How does a small helical protein hold on to a surface made largely of loops and strands, where greasy side chains sit next to charged ones? Our target, a thioredoxin-dependent peroxiredoxin, poses just that problem. It offers phenylalanines and prolines to pack against, with arginines and polar groups among them that a partner must accommodate.

The target sequence: MINSSEELEVGQEAPDFTLTDATGATRTLSELRGTPAIVYFYPAAFTPGCTTEACDFRDNLGAFQSAGYVVLGISPDPASRLAEFADAEQLSFPLLSDEDAATAKAWGAWGQKTVNGRTFDGVIRSTIVVDAEGVVSAVEYNVDPNGHVARLREALAVGSGGSE

Our starting design, a minibinder of 89 residues: ESVEELLAKAKERAIDFFEKFVRRVLKNPDVYREEKNKFDAIREAMAKDFLKRYRENGGGDDGLSDEEILEKLKRVVEEVKEDFLKFLQ

Co-folded model of the target and the binder:
Amino acid sequence: MINSSEELEVGQEAPDFTLTDATGATRTLSELRGTPAIVYFYPAAFTPGCTTEACDFRDNLGAFQSAGYVVLGISPDPASRLAEFADAEQLSFPLLSDEDAATAKAWGAWGQKTVNGRTFDGVIRSTIVVDAEGVVSAVEYNVDPNGHVARLREALAVGSGGSE
Amino acid sequence: ESVEELLAKAKERAIDFFEKFVRRVLKNPDVYREEKNKFDAIREAMAKDFLKRYRENGGGDDGLSDEEILEKLKRVVEEVKEDFLKFLQ
């Protein structure tokens, strides 16, 4: 059973953040007004699900950008680890370091998981879409990384063009 | 001691091992990258140790060969591993 911080709801203003990216630069969500953002949370760089998800975002980045979205990945990894991850997997979208998990907690992406009777606290794999006005327009918590990006493109009508 | 009891003991040992592994990864993700290639050897060693102790403690009135029990033990360890590694996905 997963116990998480309070999940965001569609229609609410997304909590702001300022986080360090893999290059050492700071990124502030409120500076992205005018541009919708796909903000996804993942537990740890270099693990299989996190690698699959990041590589799928990488492979579909052009489609998201053409539809007007910025993609941001957030994890508790230090910025130096995120730089290694970006280099190893050829990731060209920002990876943001949330070492104290404060952003994950504020965004409902933190909680408890149980595996074989053993309980862990950590990041809940989640994707939240924020519109150009900073308002939550879509949420998905407890994401299965396999096939996630393809499902997200369908949900956001990215690459299907609305003509299908 | 029955084969069922043996498998339950192996399951608990595998759960303890992989719980500790996940907690280490959560503190330092490099642990996963550095150690993931060791899991096959760990499964083999754990299964062989349980089989050896089972036979030494009088297990053997079960109608199964050592190879059959070894494979059951490996499967249990593998299933536990997969459960915990899915958590890291």
């Amino acid at each position: 059973m997963i116990n998480s911080s309070e999940e965001l709801e569609v229609g609410q203003e997304a909590p702001d953040f300022t986080l360090t990216d893999a290059t050492g630069a700071t990124r502030t969500l409120s500076e992205l007004r005018g541009t919708p953002a796909i903000v996804y949370f993942y537990p740890a760089a270099f693990t299989p699900g996190c690698t699959t998800e990041a590589c799928d975002f990488r492979d579909n980045l052009g489609a998201f950008q053409s539809a007007g979205y910025v993609v941001l990945g957030i994890s508790p990894d230090p910025a130096s680890r995120l730089a290694e991850f970006a280099d190893a997997e050829q990731l060209s979208f920002p990876l943001l370091s949330d070492e104290d998990a404060a952003t994950a907690k504020a965004w409902g992406a933190w909680g408890q998981k149980t595996v074989n009777g053993r309980t862990f606290d950590g990041v809940i794999r989640s994707t939240i879409v924020v519109d150009a006005e900073g308002v939550v327009s879509a949420v998905e918590y407890n994401v299965d990384p396999n096939g996630h990006v393809a499902r997200l493109r369908e949900a956001l009508a990215v690459g299907s063009g609305g003509s299908e | 001691e029955s084969v069922e009891e043996l498998l339950a003991k192996a399951k608990e040992r595998a759960i303890d091992f992989f719980e500790k592994f996940v907690r280490r990864v959560l503190k330092n993700p490099d642990v996963y990258r550095e150690e993931k290639n060791k899991f096959d050897a760990i499964r083999e060693a754990m299964a062989k140790d349980f089989l050896k102790r089972y036979r030494e403690n009088g297990g053997g009135d079960d109608g199964l060969s050592d190879e059959e029990i070894l494979e059951k033990l490996k499967r249990v360890v593998e299933e536990v591993k997969e459960d915990f590694l899915k958590f890291l996905q």

Every structure and binding outcome here is an in silico prediction, and none is measured.

At the start, the binder's first and third helices meet the target's stretch from Lys113 to Phe120, while its second helix lies by target Ala44 to Pro48. We compare each variant with the incumbent, the best design so far.

## Positions 19 and 29

We begin with Glu19Ala and Pro29Gly. Binder Glu19, in the first helix, packs against target Arg118 and Phe120 and forms a salt bridge with that arginine. Pro29, in the second helix, rests on target Ala44.

The predicted effect on binding is positive, and this variant becomes the incumbent. Ala19 keeps the packing without the salt bridge, and Gly29 only grazes the target loop. Nearby, binder Asn28 gains a hydrogen bond to target Arg81. Removing the proline may let this corner settle closer, but we cannot separate the two mutations.

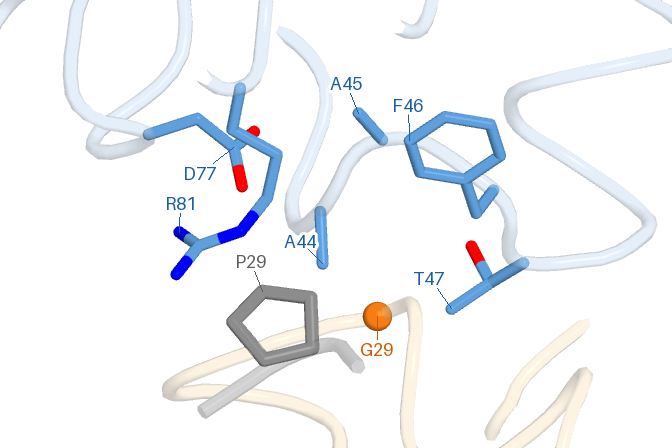
Pro29Gly beside target Ala44 to Thr47, Asp77 and Arg81, with the old side chain gray, the new one orange and the target's residues blue. Throughout, dashed lines are the polar contacts of just the one model drawn; only those that persist from model to model count as bonds in the text.

## Position 30

The binder is next altered by Asp30Ser. This second-helix aspartate packs on target Phe46, close to the like charge of target Glu84.

The modelled grip is tightened, and we keep Ser30. The serine touches the target only lightly, while binder Arg33 gains hydrogen bonds to target Thr51 and the Phe46 backbone, plus a salt bridge to target Glu89. Relief of charge repulsion is a plausible reason.

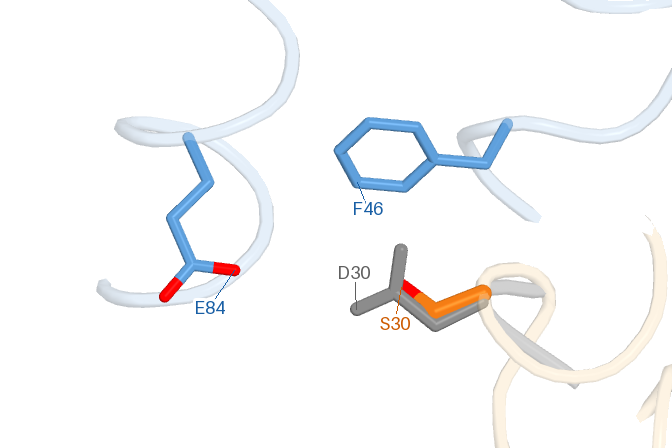
Asp30Ser with target Phe46 and Glu84.

## Position 28

Now take Asn28Asp, in the loop between the first two helices. The asparagine packs against target Arg81 and hydrogen-bonds to it.

Following this mutation, the predicted complex is about equally stable, so the incumbent stays. Asp28 makes a salt bridge with Arg81, while binder Arg33 loses its new polar contacts. Either short polar side chain seems to suit the arginine.

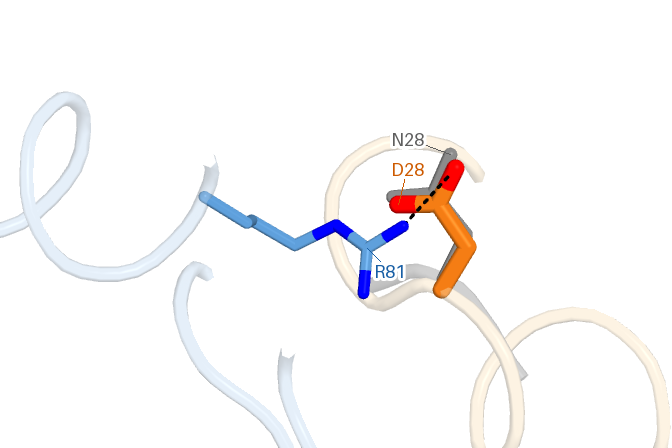
Asn28Asp with target Arg81.

## Position 11

Lys11Tyr replaces a first-helix lysine that just brushes target Asn116.

With it, the computed association seems to deteriorate. Tyr11 hydrogen-bonds to Asn116, and binder Arg33 loses its polar contacts. But the previous variant lost those at no evident cost, so the contacts leave this result unexplained.

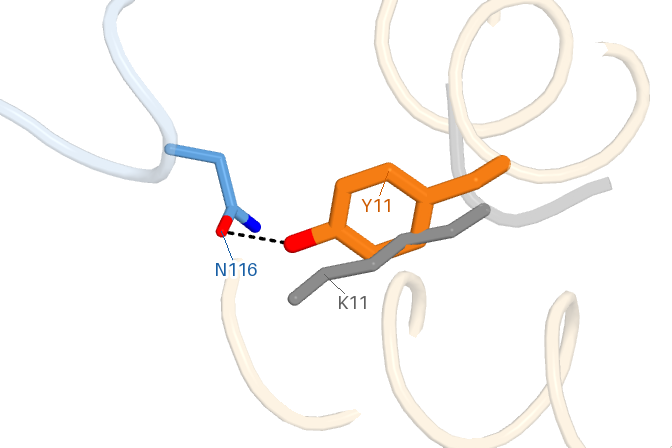
Lys11Tyr with target Asn116.

## Position 28 again

Asn28Tyr puts an aromatic ring in place of the amide that binds target Arg81.

If it is made, the binder is expected to bind much worse. Tyr28 finds no lasting contact. Binder Ser30 picks up a hydrogen bond to Arg81, but binder Asp16 loses its salt bridge to target Arg118. The ring is probably too bulky to take the asparagine's place.

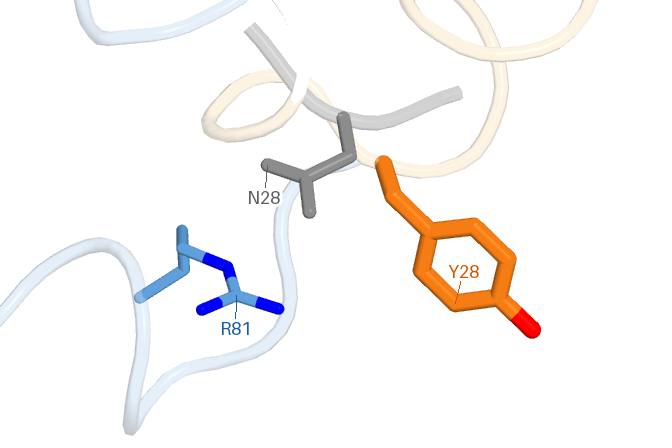
Asn28Tyr with target Arg81.

## Position 88

Near the end of the third helix, we try Leu88Phe. The leucine only skims target Thr47, Gly49 and Arg125.

The predicted effect is positive, and Phe88 joins the incumbent. It packs on Thr47, and its backbone hydrogen-bonds to that of Gly49. Binder Ser30 now packs on target Phe46, although binder Arg33 lets go of Phe46 and Thr51. The larger, flat side chain probably seats the helix end more firmly.

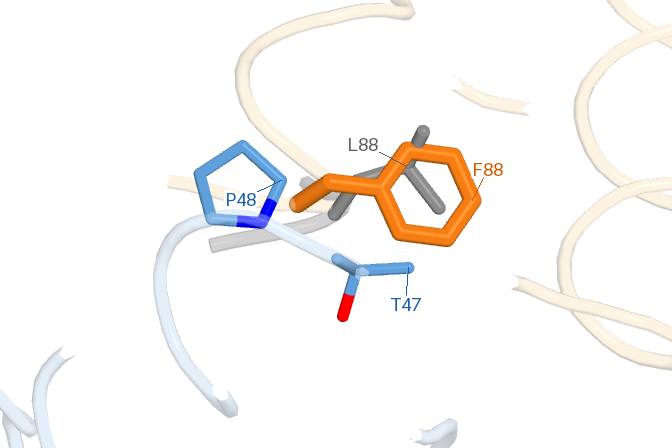
Leu88Phe with target Thr47 and Pro48.

## Positions 15 and 25

Ile15Leu and Val25Leu both alter the first helix. Ile15 packs on target Asn116 and Arg118, while Val25 hardly reaches target Ala44 and Thr47.

The modelled grip is greatly loosened. Leu15 keeps Asn116 but loses Arg118, and Leu25 adds no firm contact. Side-chain shape may matter even between similar hydrophobic residues, though either mutation could be responsible.

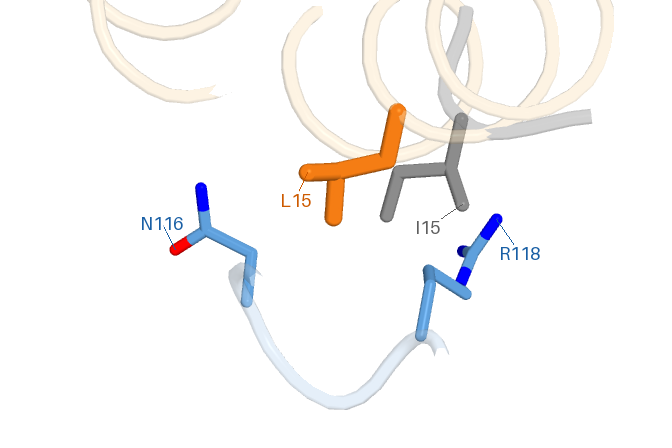
Ile15Leu with target Asn116 and Arg118.

## Positions 29 and 89

Here we combine Gly29Glu and Gln89Met. Gly29 lies lightly against target Ala44 to Thr47, and the binder's terminal Gln89 grazes target Gly49 and Pro145.

Following these mutations, the predicted complex is far less stable. Met89 packs on target Pro48, but Glu29 holds no contact. Binder Asn28 shifts toward target Pro76 and Pro78, and Ser30 stops packing on target Phe46. A glutamate may not fit where the glycine sat.

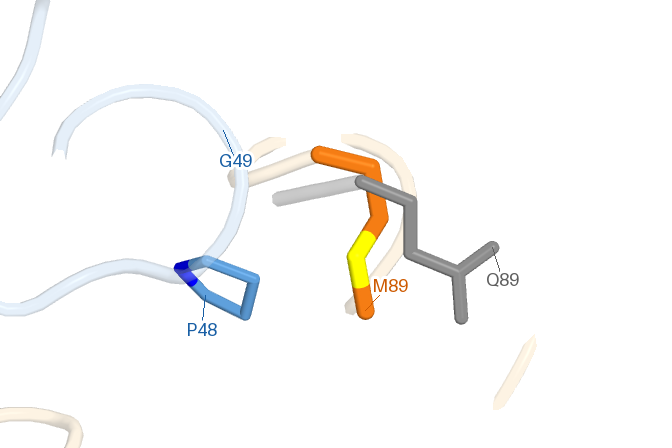
Gln89Met with target Pro48 and Gly49.

## Positions 29 and 30

Now Gly29Glu is paired with Ser30Lys. The glycine borders the target's Ala44 loop, and the serine packs on target Phe46.

With this pair, the computed association seems to deteriorate sharply. Neither new side chain keeps in touch with the target, and binder Asn28 shifts as before. The repeated shift points toward Glu29, although we never see that mutation alone.

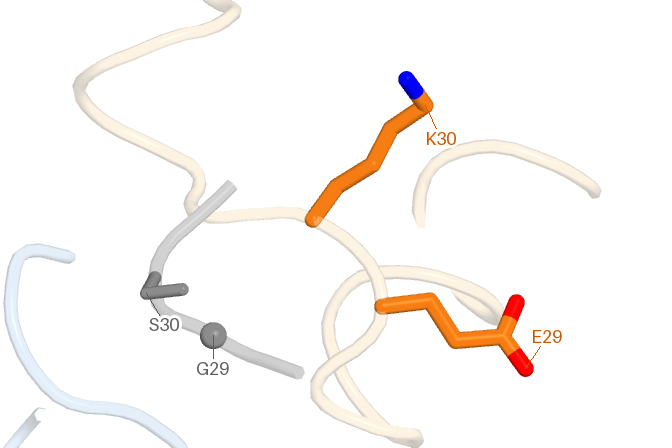
Gly29Glu and Ser30Lys, with the old binder laid onto the new pose and no target residue near enough to draw.

## Positions 28 and 84

Consider Asn28Glu with Phe84Gly. Binder Asn28 engages target Arg81, and binder Phe84, in the third helix, packs on target Val115, Asn116 and Phe120.

If both are made, we expect much worse binding. Glu28 packs on Arg81 without the hydrogen bond, and Gly84 scarcely touches the target. Binder Arg23 and Asp83 also lose their hydrogen bonds. Deleting the ring probably leaves a hollow, but the glutamate may contribute too.

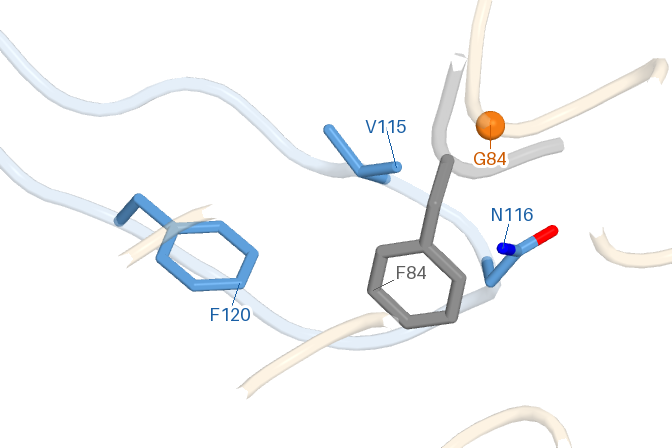
Phe84Gly with target Val115, Asn116 and Phe120.

## Position 83

Asp83Leu replaces a third-helix aspartate that hydrogen-bonds to target Asn116.

Its predicted effect is negative. Leu83 merely brushes Val115 and Asn116. A hydrocarbon side chain cannot accept a hydrogen bond, and it apparently gains too little packing to compensate.

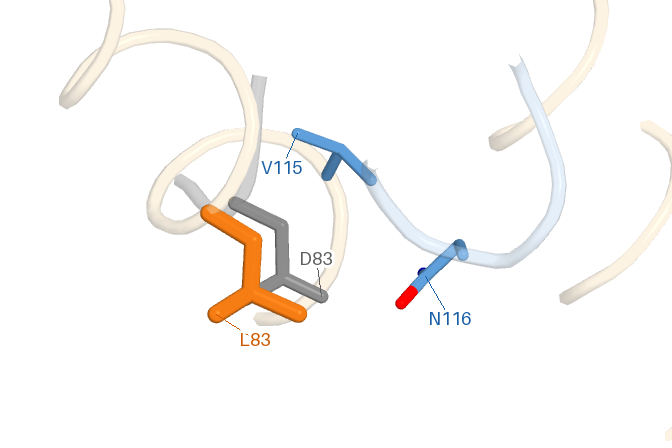
Asp83Leu with target Val115 and Asn116.

## Position 84

The binder is altered by Phe84Leu alone, exchanging the ring that lies on target Val115, Asn116 and Phe120.

The modelled grip is loosened considerably. Leu84 keeps Val115 and Phe120 but loses Asn116, and binder Leu26 comes off Phe120. Being hydrophobic appears insufficient here: the ring's breadth may support the packing around it.

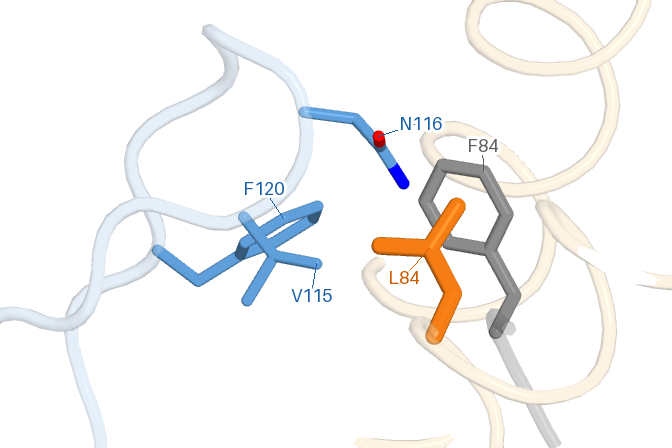
Phe84Leu with target Val115, Asn116 and Phe120.

## Positions 29 and 84

Gly29Pro and Phe84Ile change both the glycine by the target's Ala44 loop and the ring against target Val115, Asn116 and Phe120.

Following them, the predicted complex is far less stable. No reliable bound arrangement emerges, so we have no contacts to interpret and cannot divide the blame.

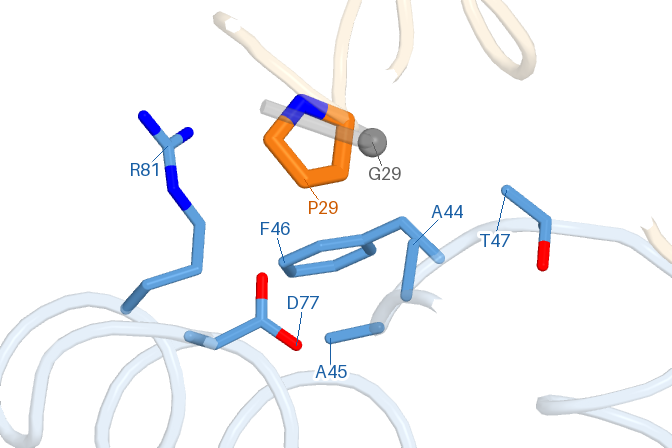
Gly29Pro with target Ala44 to Thr47, Asp77 and Arg81.

## Positions 30 and 84

Next come Ser30Met and Phe84His. The serine rests on target Phe46, and the phenylalanine on target Val115, Asn116 and Phe120.

With these, the computed association seems to deteriorate greatly. Both new residues keep the old partners, yet binder Leu26 again leaves Phe120. Histidine's smaller, polar ring may suit this greasy patch poorly, though Met30 could share the cost.

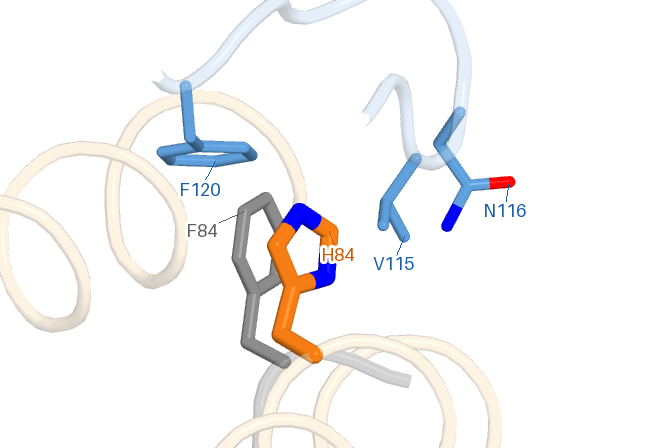
Phe84His with target Val115, Asn116 and Phe120.

## Positions 84 and 88

Phe84Leu and Phe88Met replace two third-helix rings, one on target Val115, Asn116 and Phe120, the other on target Thr47.

If both are made, the binder is predicted to bind much worse. Leu84 again misses Asn116, and Met88 has neither the Thr47 packing nor the backbone bond to Gly49. Since Phe84Leu is costly by itself, the methionine's share is uncertain.

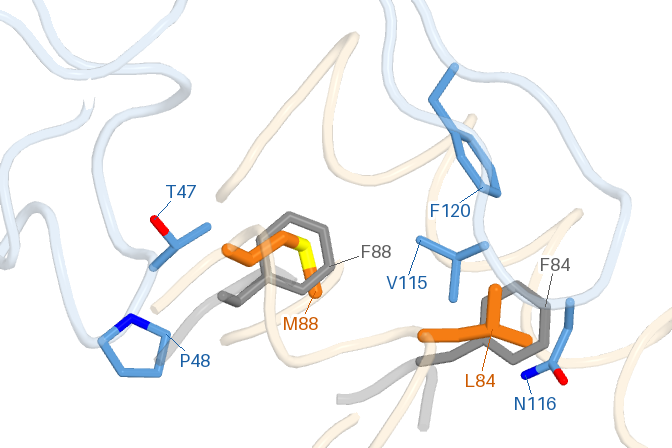
Phe84Leu and Phe88Met with target Thr47, Pro48, Val115, Asn116 and Phe120.

## Positions 29 and 43

Gly29Pro and Arg43Lys both sit in the second helix. The glycine skims the target's Ala44 loop, and the arginine has no persistent target contact.

The predicted effect is strongly negative. Pro29 packs on Ala44, but binder Asn28 and Ser30 lose their packing on target Arg81 and Phe46. Lys43 stays clear of the target, making the proline the likelier cause, though an effect on the binder's fold remains possible.

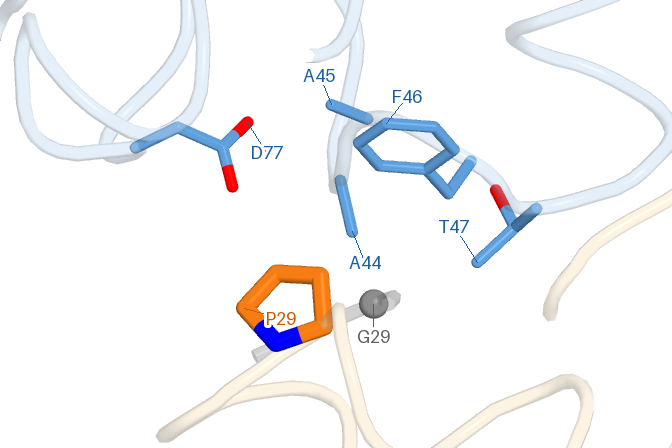
Gly29Pro with target Ala44 to Thr47 and Asp77.

## The design and its target

Our best design carries Glu19Ala, Pro29Gly, Asp30Ser and Leu88Phe. It is predicted to bind far better than the start, with a confidently modelled interface.

Its sequence: ESVEELLAKAKERAIDFFAKFVRRVLKNGSVYREEKNKFDAIREAMAKDFLKRYRENGGGDDGLSDEEILEKLKRVVEEVKEDFLKFFQ

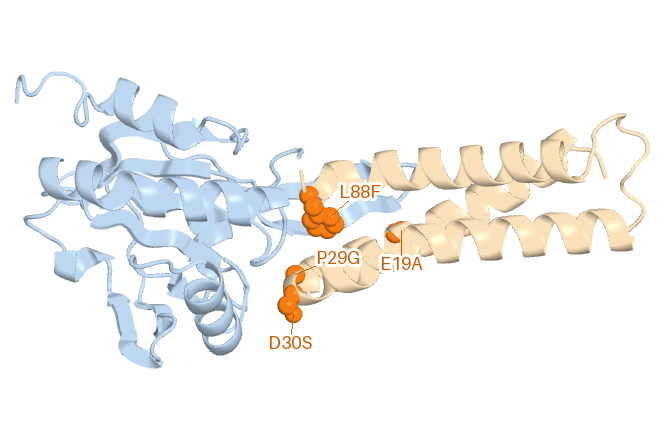
The final complex, with the target pale blue, the binder pale orange and the side chains that differ from the start as orange spheres.

So what does this target want? The predictions favor a hydrophobic cluster around its Phe120, built from binder Ala19, Val22, Leu26, Phe84 and Phe87, with a full phenylalanine ring at 84. They favor another phenylalanine at 88, against target Thr47. Polar contacts line the cluster: binder Asp83 bonds to target Asn116, while binder Glu12 and Arg23, never varied here, bind target Arg118 and the Thr119 backbone.

By the target's Phe46 loop and Arg81, the predictions favor small residues: asparagine or aspartate at 28, serine at 30 and probably glycine at 29. They argue against tyrosine at 11 or 28, an acid at 30, and leucine at 83 or 84. Less certainly, since these came only in pairs, they disfavor proline or glutamate at 29 and the two leucines at 15 and 25.